# Tuning a minibinder against a phage protein of the HK97 gp10 family

A tyrosine stands out among the mostly aliphatic and acidic side chains of a long helix in the target, a phage protein of the HK97 gp10 family. Its ring offers a broad packing surface in a site that also takes in a strand edge and neighboring helices. The binder is an 87-residue minibinder with two helices and two strands.

Target sequence: MNIRAEDLVDAVTEELDIYASEVAGAVKKTVTAVAKETVKVVKQKSPSASGAYKKSWAQKKTYDNAGSIQITVYNRKHYQLTHLLENGHAKTNGGRTRAFPHIAPAEEFAERELEQELRRKLGEGSP

Starting binder: MYPGKFSLRLAIPFQPLYKLKEYVEKELKEALEKLKKAGSDESYAIALAEFAKLVKEIRKKIKKWAKEVASGAVQVVREPEEEEEEE

The binder's first strand pairs with the target backbone at Ile69, Ile71 and Val73. Its helices lie against the long target helix, where binder Arg59 and Ile62 meet that tyrosine, Tyr19. All structures and binding effects here are computed predictions, with no experimental measurement behind them. Each trial mutates the current lead, the best design so far, and is compared with it.

## Trial 1: Pro3Met/Phe14Tyr/Gln75Pro

Pro3Met/Phe14Tyr/Gln75Pro gives much lower predicted affinity, so the starting design remains the current lead. Binder Phe14 nestles against target Ala24, Val27, Lys28 and Ile69, whereas Tyr14 touches only the target loop at Ala66 and Gly67, and the binder adopts a different pose. The added hydroxyl may be unwelcome in that largely nonpolar pocket. The other mutations could also contribute: Met3 makes a backbone hydrogen bond to target Thr82, and Pro75 places a poor strand former in the second strand.

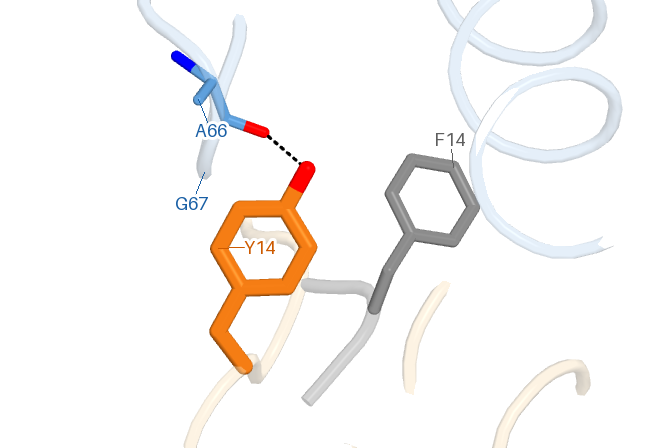
Phe14Tyr near target Ala66 and Gly67, with the old binder laid onto the new pose, the old side chain gray, the new one orange and target residues blue. Only one of the repeated predictions is pictured each time, with dashes for its possible hydrogen bonds; the text goes by what most predictions agree on, which may be fewer bonds.

## Trial 2: Ile58Thr

With Ile58Thr, predicted affinity is higher, and this variant becomes the current lead. Both side chains rest against target Leu16 from the binder's second helix, while binder Trp65 loses its contact with target Val27. Threonine keeps a branched shape in a smaller, more polar form, but the contacts do not explain the gain.

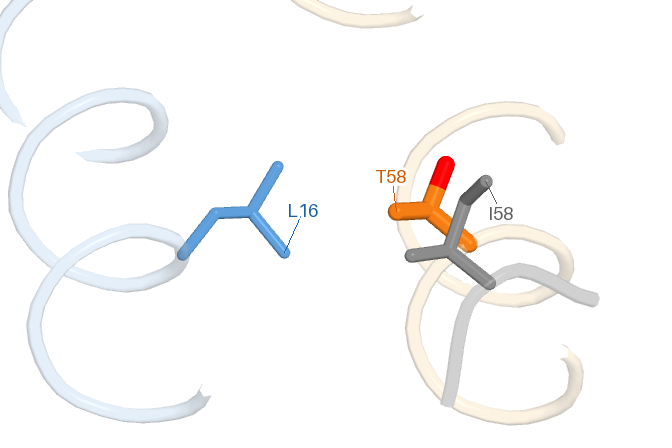
Ile58Thr beside target Leu16.

## Trial 3: Tyr2Phe/Asp41Trp/Ile62Lys

Predicted affinity is much lower for Tyr2Phe/Asp41Trp/Ile62Lys, and the set is dropped. Binder positions 2 and 41 hardly engage the target, which makes position 62 the likeliest cause. Ile62 covers target Tyr19 and Val23; lysine keeps Tyr19 but trades Val23 for Leu122, and binder Arg59 stops packing against Tyr19. A charge is probably costly among these hydrophobic side chains.

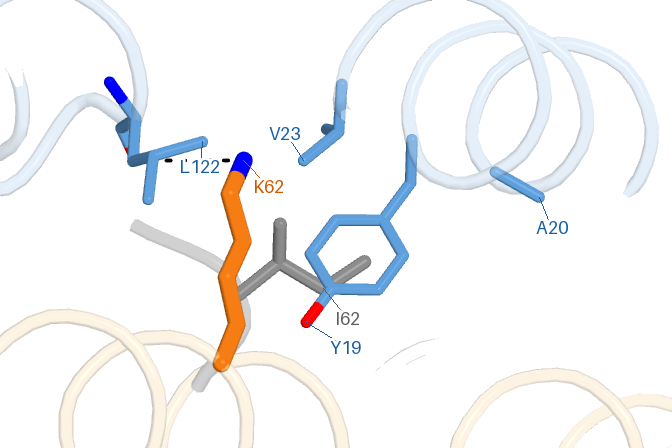
Ile62Lys among target Tyr19, Ala20, Val23 and Leu122.

## Trial 4: Ala11Arg/Pro13Asn/Arg59Lys

Ala11Arg/Pro13Asn/Arg59Lys has higher predicted affinity, and all three mutations enter the current lead. On the first strand, Arg11 lies against target Gln70 as alanine did, and Asn13, like proline, only grazes target Gly67 and Ser68. Lys59 preserves the salt bridge to target Glu15 and the contact with Tyr19. Elsewhere, binder Ile12, Leu17 and Lys67 gain packing against target Ile69, Ala24 and Arg119, respectively. The interface may settle more snugly, though no single mutation can take the credit.

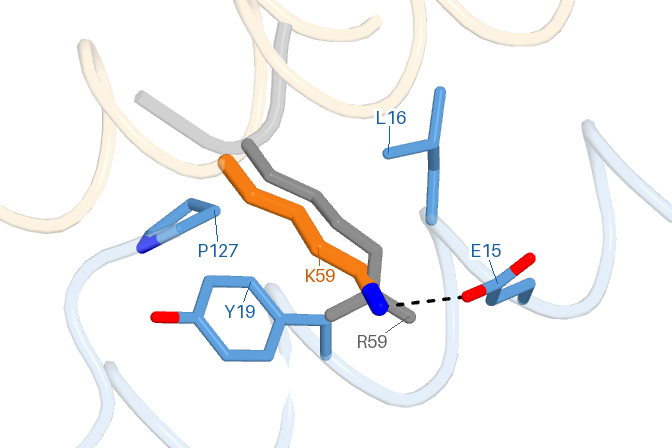
Arg59Lys with target Glu15, Leu16 and Tyr19.

## Trial 5: Leu8Tyr/Lys21Phe/Leu35Phe

Leu8Tyr/Lys21Phe/Leu35Phe sends predicted affinity much lower and is discarded. Tyr8 keeps the strand pairing and adds a hydrogen bond to the backbone of target Ile103, but nearby binder Phe6 loses its backbone hydrogen bond to target Thr82, perhaps through crowding. On the first helix, Phe21 exchanges a salt bridge with target Asp17 for broader packing, and Phe35 stays on target Ala5.

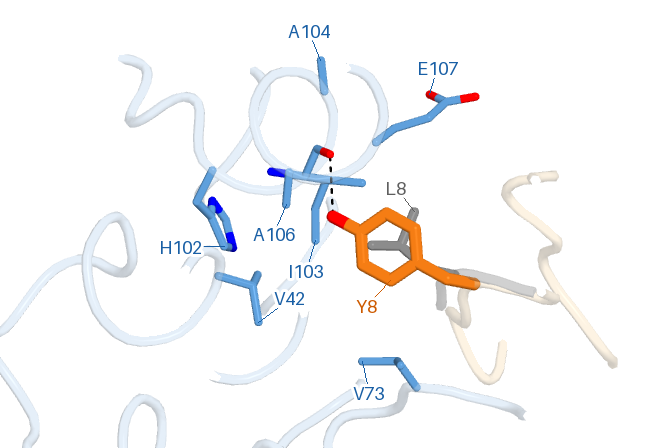
Leu8Tyr amid target Val73, Ile103, Ala106 and Glu107.

## Trial 6: Glu85Asp

Glu85Asp leaves predicted affinity about the same, and the current lead stands. Neither acidic side chain makes a lasting contact with the target from this spot in the binder's tail.

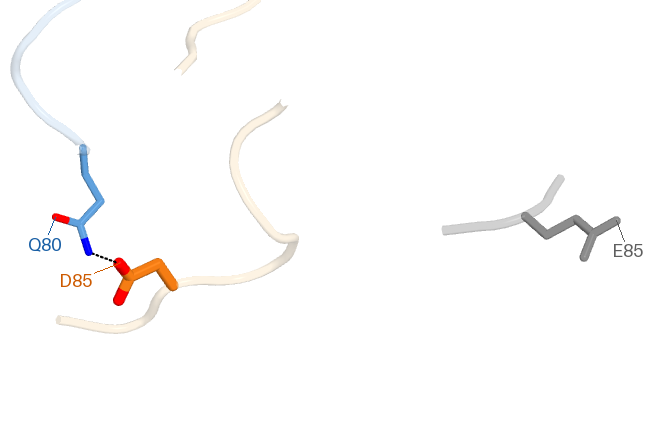
Glu85Asp and target Gln80, with the old binder laid onto the new pose.

## Trial 7: Phe6Met

Predicted affinity is essentially unchanged by Phe6Met, which is not adopted. Methionine retains the first strand's backbone hydrogen bond to target Thr82 and its packing against His83, Glu86 and Ile103. A flexible nonpolar chain apparently serves as well as the ring.

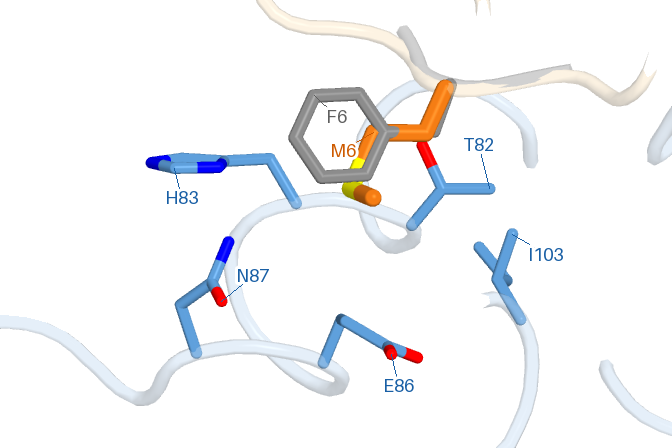
Phe6Met against target Thr82, His83, Glu86 and Ile103.

## Trial 8: Gly4Asn

Gly4Asn makes little difference to predicted affinity and is left behind. At the start of the first strand, glycine's backbone hydrogen bond to target His83 gives way to asparagine packing against the same residue, possibly an even trade.

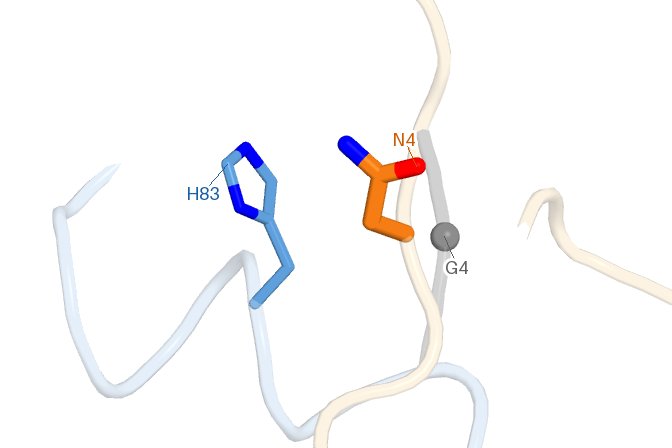
Gly4Asn next to target His83.

## Trial 9: Pro3Ala/Leu32Asn/Ala70Leu

With Pro3Ala/Leu32Asn/Ala70Leu, predicted affinity is lower, so the current lead stays. Binder position 3 is peripheral before and after. Asn32 loses leucine's contact with target Glu6 and sets a polar amide against nonpolar Ala5 and Val9. On the second helix, Leu70 keeps target Leu114 but reaches Leu118 in place of Glu115, while binder Lys67 leaves target Arg119. Either the new polarity or the new bulk could be responsible.

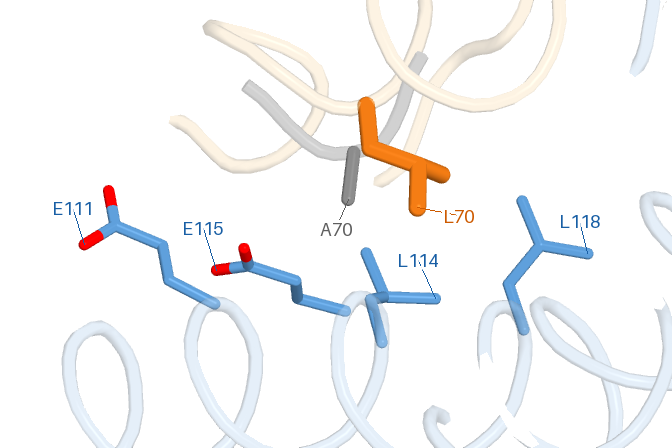
Ala70Leu facing target Glu111, Leu114, Glu115 and Leu118.

## Trial 10: Lys5Arg/Ile12Val/Leu35Ile

Lys5Arg/Ile12Val/Leu35Ile roughly matches the current lead in predicted affinity and does not replace it. Val12 holds the strand pairing and target Val27 but gives up packing against Val31 and Ile69. Arg5 and Ile35 now only brush target Tyr79 and Ala5, respectively. New contacts from binder Tyr44 and Phe51 to target Ile3 and Val12 may compensate.

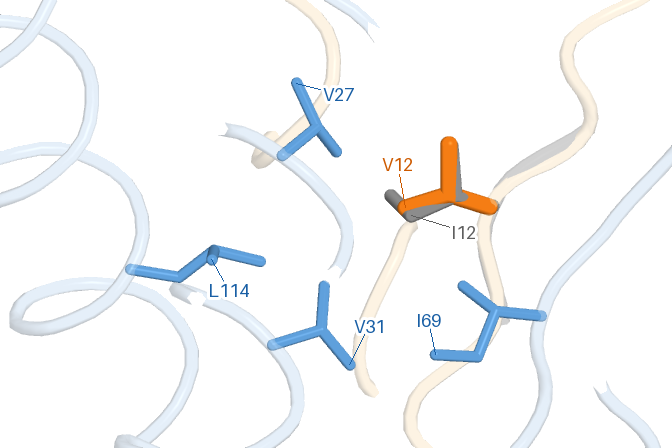
Ile12Val with target Val27, Val31, Ile69 and Leu114.

## Trial 11: Lys59Gly

Lower predicted affinity follows Lys59Gly, and lysine is retained. Glycine loses the salt bridge to target Glu15 and the packing against Glu15 and Tyr19. Because this mutation comes alone, it shows that the position matters in the model, probably through those contacts and perhaps also because glycine destabilizes helices.

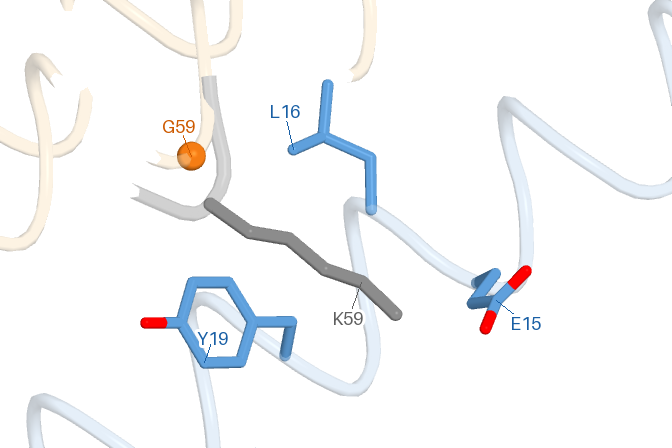
Lys59Gly opposite target Glu15, Leu16 and Tyr19.

## Trial 12: Phe6Trp/Ile12Phe/Leu35Trp

Phe6Trp/Ile12Phe/Leu35Trp comes out much lower in predicted affinity and is set aside. Trp6 loses the backbone hydrogen bond to target Thr82 and the packing against Glu86 and Ile103. Phe12 extends to target Leu114 and Leu118, while Trp35 remains on target Ala5. Binder Gly72 and Val76 also lose backbone hydrogen bonds to target Glu111 and Glu107, suggesting that the larger rings wedge parts of the interface apart.

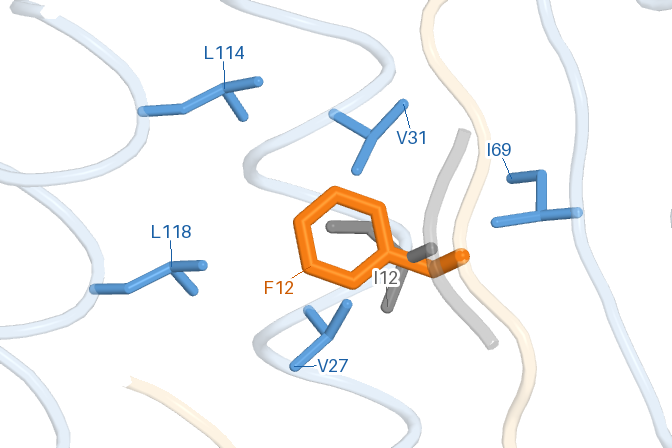
Ile12Phe among target Val27, Val31, Ile69, Leu114 and Leu118.

## Trial 13: Phe6Met/Arg11Ala/Glu25Lys

Predicted affinity holds about level with Phe6Met/Arg11Ala/Glu25Lys, so nothing is carried forward. Met6 behaves as it does alone, and Ala11 still touches target Gln70. On the first helix, Lys25 turns a like-charge pairing with target Asp17 into a salt bridge. That bridge may be worth little, or losing binder Arg11 may offset it.

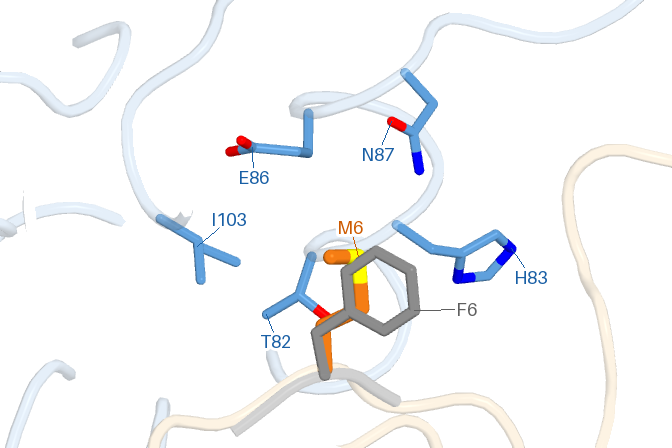
Phe6Met beside target Thr82, His83, Glu86 and Ile103.

## Trial 14: Leu8Tyr/Val55Gln/Ala70Gln

For Leu8Tyr/Val55Gln/Ala70Gln, predicted affinity is much lower, and the current lead is kept. Gln55 adds a hydrogen bond to target Glu15 but brings a polar group beside Val12 and Leu16, while binder Gln70 keeps alanine's partners. As in trial 5, Tyr8 bonds to the backbone of target Ile103, and binder Phe6 loses its hold on target Thr82 and Glu86. The repetition implicates tyrosine, although it is never tested alone.

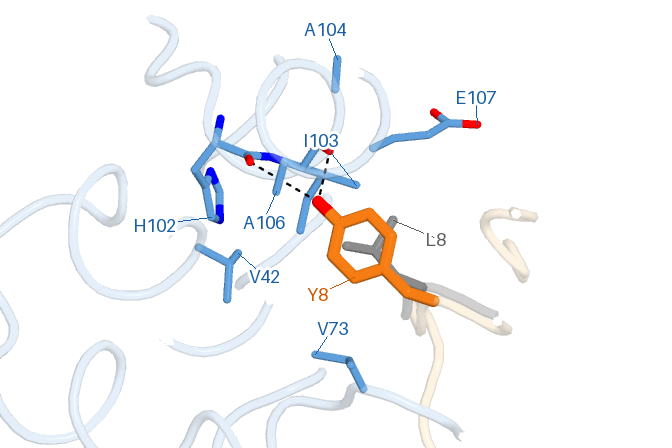
Leu8Tyr with target Val73, Ile103, Ala106 and Glu107.

## Trial 15: Leu35Met

Leu35Met has no clear effect on predicted affinity and is not taken up. Methionine touches target Ala5 just as leucine does, so this end of the first helix seems to accept either nonpolar chain.

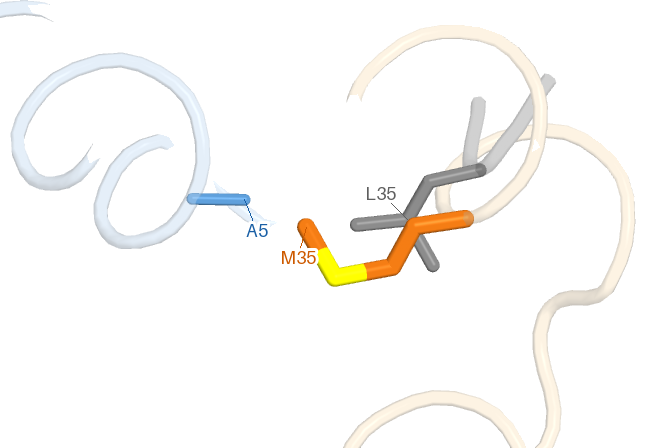
Leu35Met near target Ala5.

## Trial 16: Lys5Arg/Leu17Pro/Ile62Val

Lys5Arg/Leu17Pro/Ile62Val yields much lower predicted affinity and is rejected. Arg5 still meets target Tyr79, and Val62 still covers target Tyr19 and Val23. Pro17, however, loses leucine's packing against target Ala20 and Ala24. Proline lacks the backbone NH used in helical hydrogen bonds, so lost packing and a distorted first helix are plausible causes.

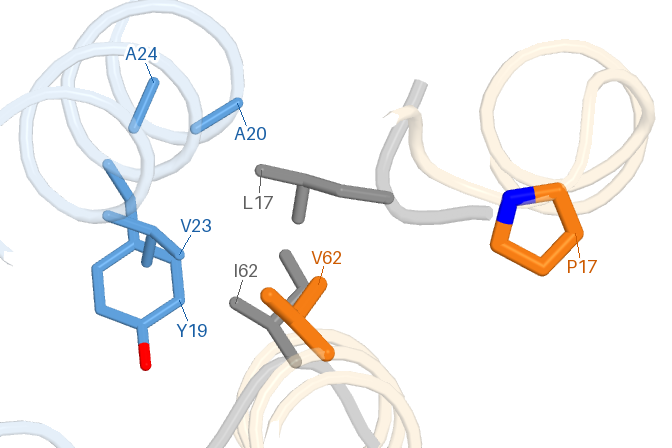
Ile62Val and Leu17Pro along target Tyr19, Ala20, Val23 and Ala24.

## Trial 17: Ile12Val/Lys56Glu/Val76Ile

After Ile12Val/Lys56Glu/Val76Ile, predicted affinity is about the same, leaving the current lead in place. Binder Val12 again sheds packing against target Val31 and Ile69, and Glu56 brings a like charge near target Glu15 where lysine had no stable contact. On the second strand, Ile76 adds target Ala104 but loses the backbone hydrogen bond to Glu107. The contacts do not make clear why these losses cost so little.

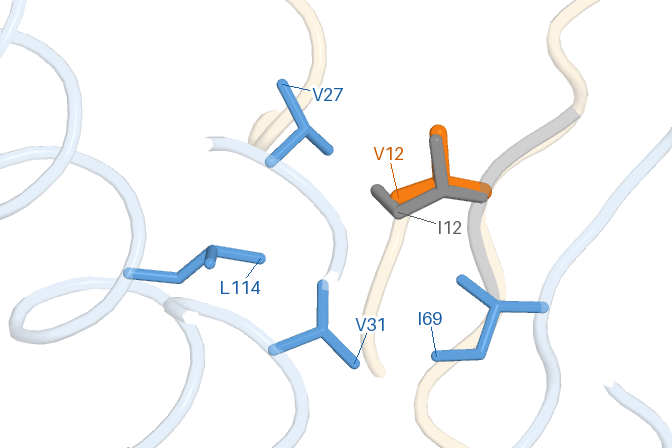
Ile12Val facing target Val27, Val31, Ile69 and Leu114.

## The best design

The best design is the one from trial 4, carrying Ala11Arg/Pro13Asn/Ile58Thr/Arg59Lys. Its predicted affinity is much higher than that of the starting binder, and its interface is modelled with confidence.

Final binder: MYPGKFSLRLRINFQPLYKLKEYVEKELKEALEKLKKAGSDESYAIALAEFAKLVKETKKKIKKWAKEVASGAVQVVREPEEEEEEE

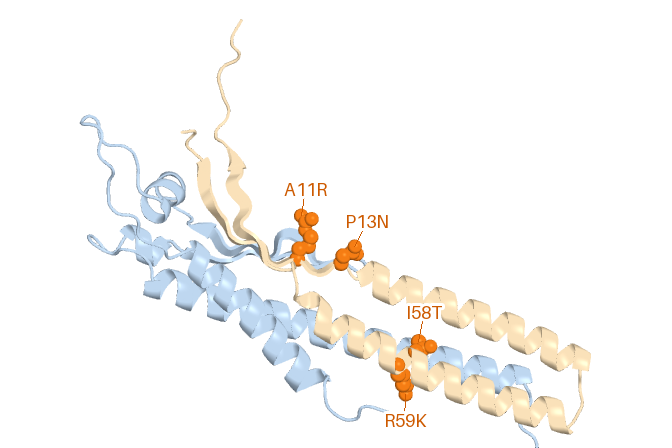
The whole final complex, with the target pale blue, the binder pale orange and side chains that differ from the start as orange spheres.

## What this target wants from a binder

The predictions favor a binder strand that pairs with target Ile69, Ile71 and Val73 and presents medium-sized aliphatic side chains at binder positions 8, 10 and 12, with valine tolerated at 12. At one end, phenylalanine or methionine at position 6 preserves the backbone hydrogen bond to target Thr82. At the other, binder Phe14 fills the pocket around target Ala24 and Val27.

Along the long target helix, the favored arrangement has nonpolar binder Leu17, Leu32, Val55 and Ile62, with threonine preferred to isoleucine at 58. A long, positively charged side chain at binder position 59 serves both target Glu15 and Tyr19, while binder Lys21 and Lys36 pair with target Asp17 and Glu6. Modest changes at binder positions 4, 35 and 85 appear neutral.

The predictions argue directly against glycine at binder position 59. With less certainty, since these mutations come in groups, they also disfavor tyrosine at 8 or 14, tryptophan at 6, phenylalanine at 12, proline at 17, and polar or charged side chains at 32, 55 and 62.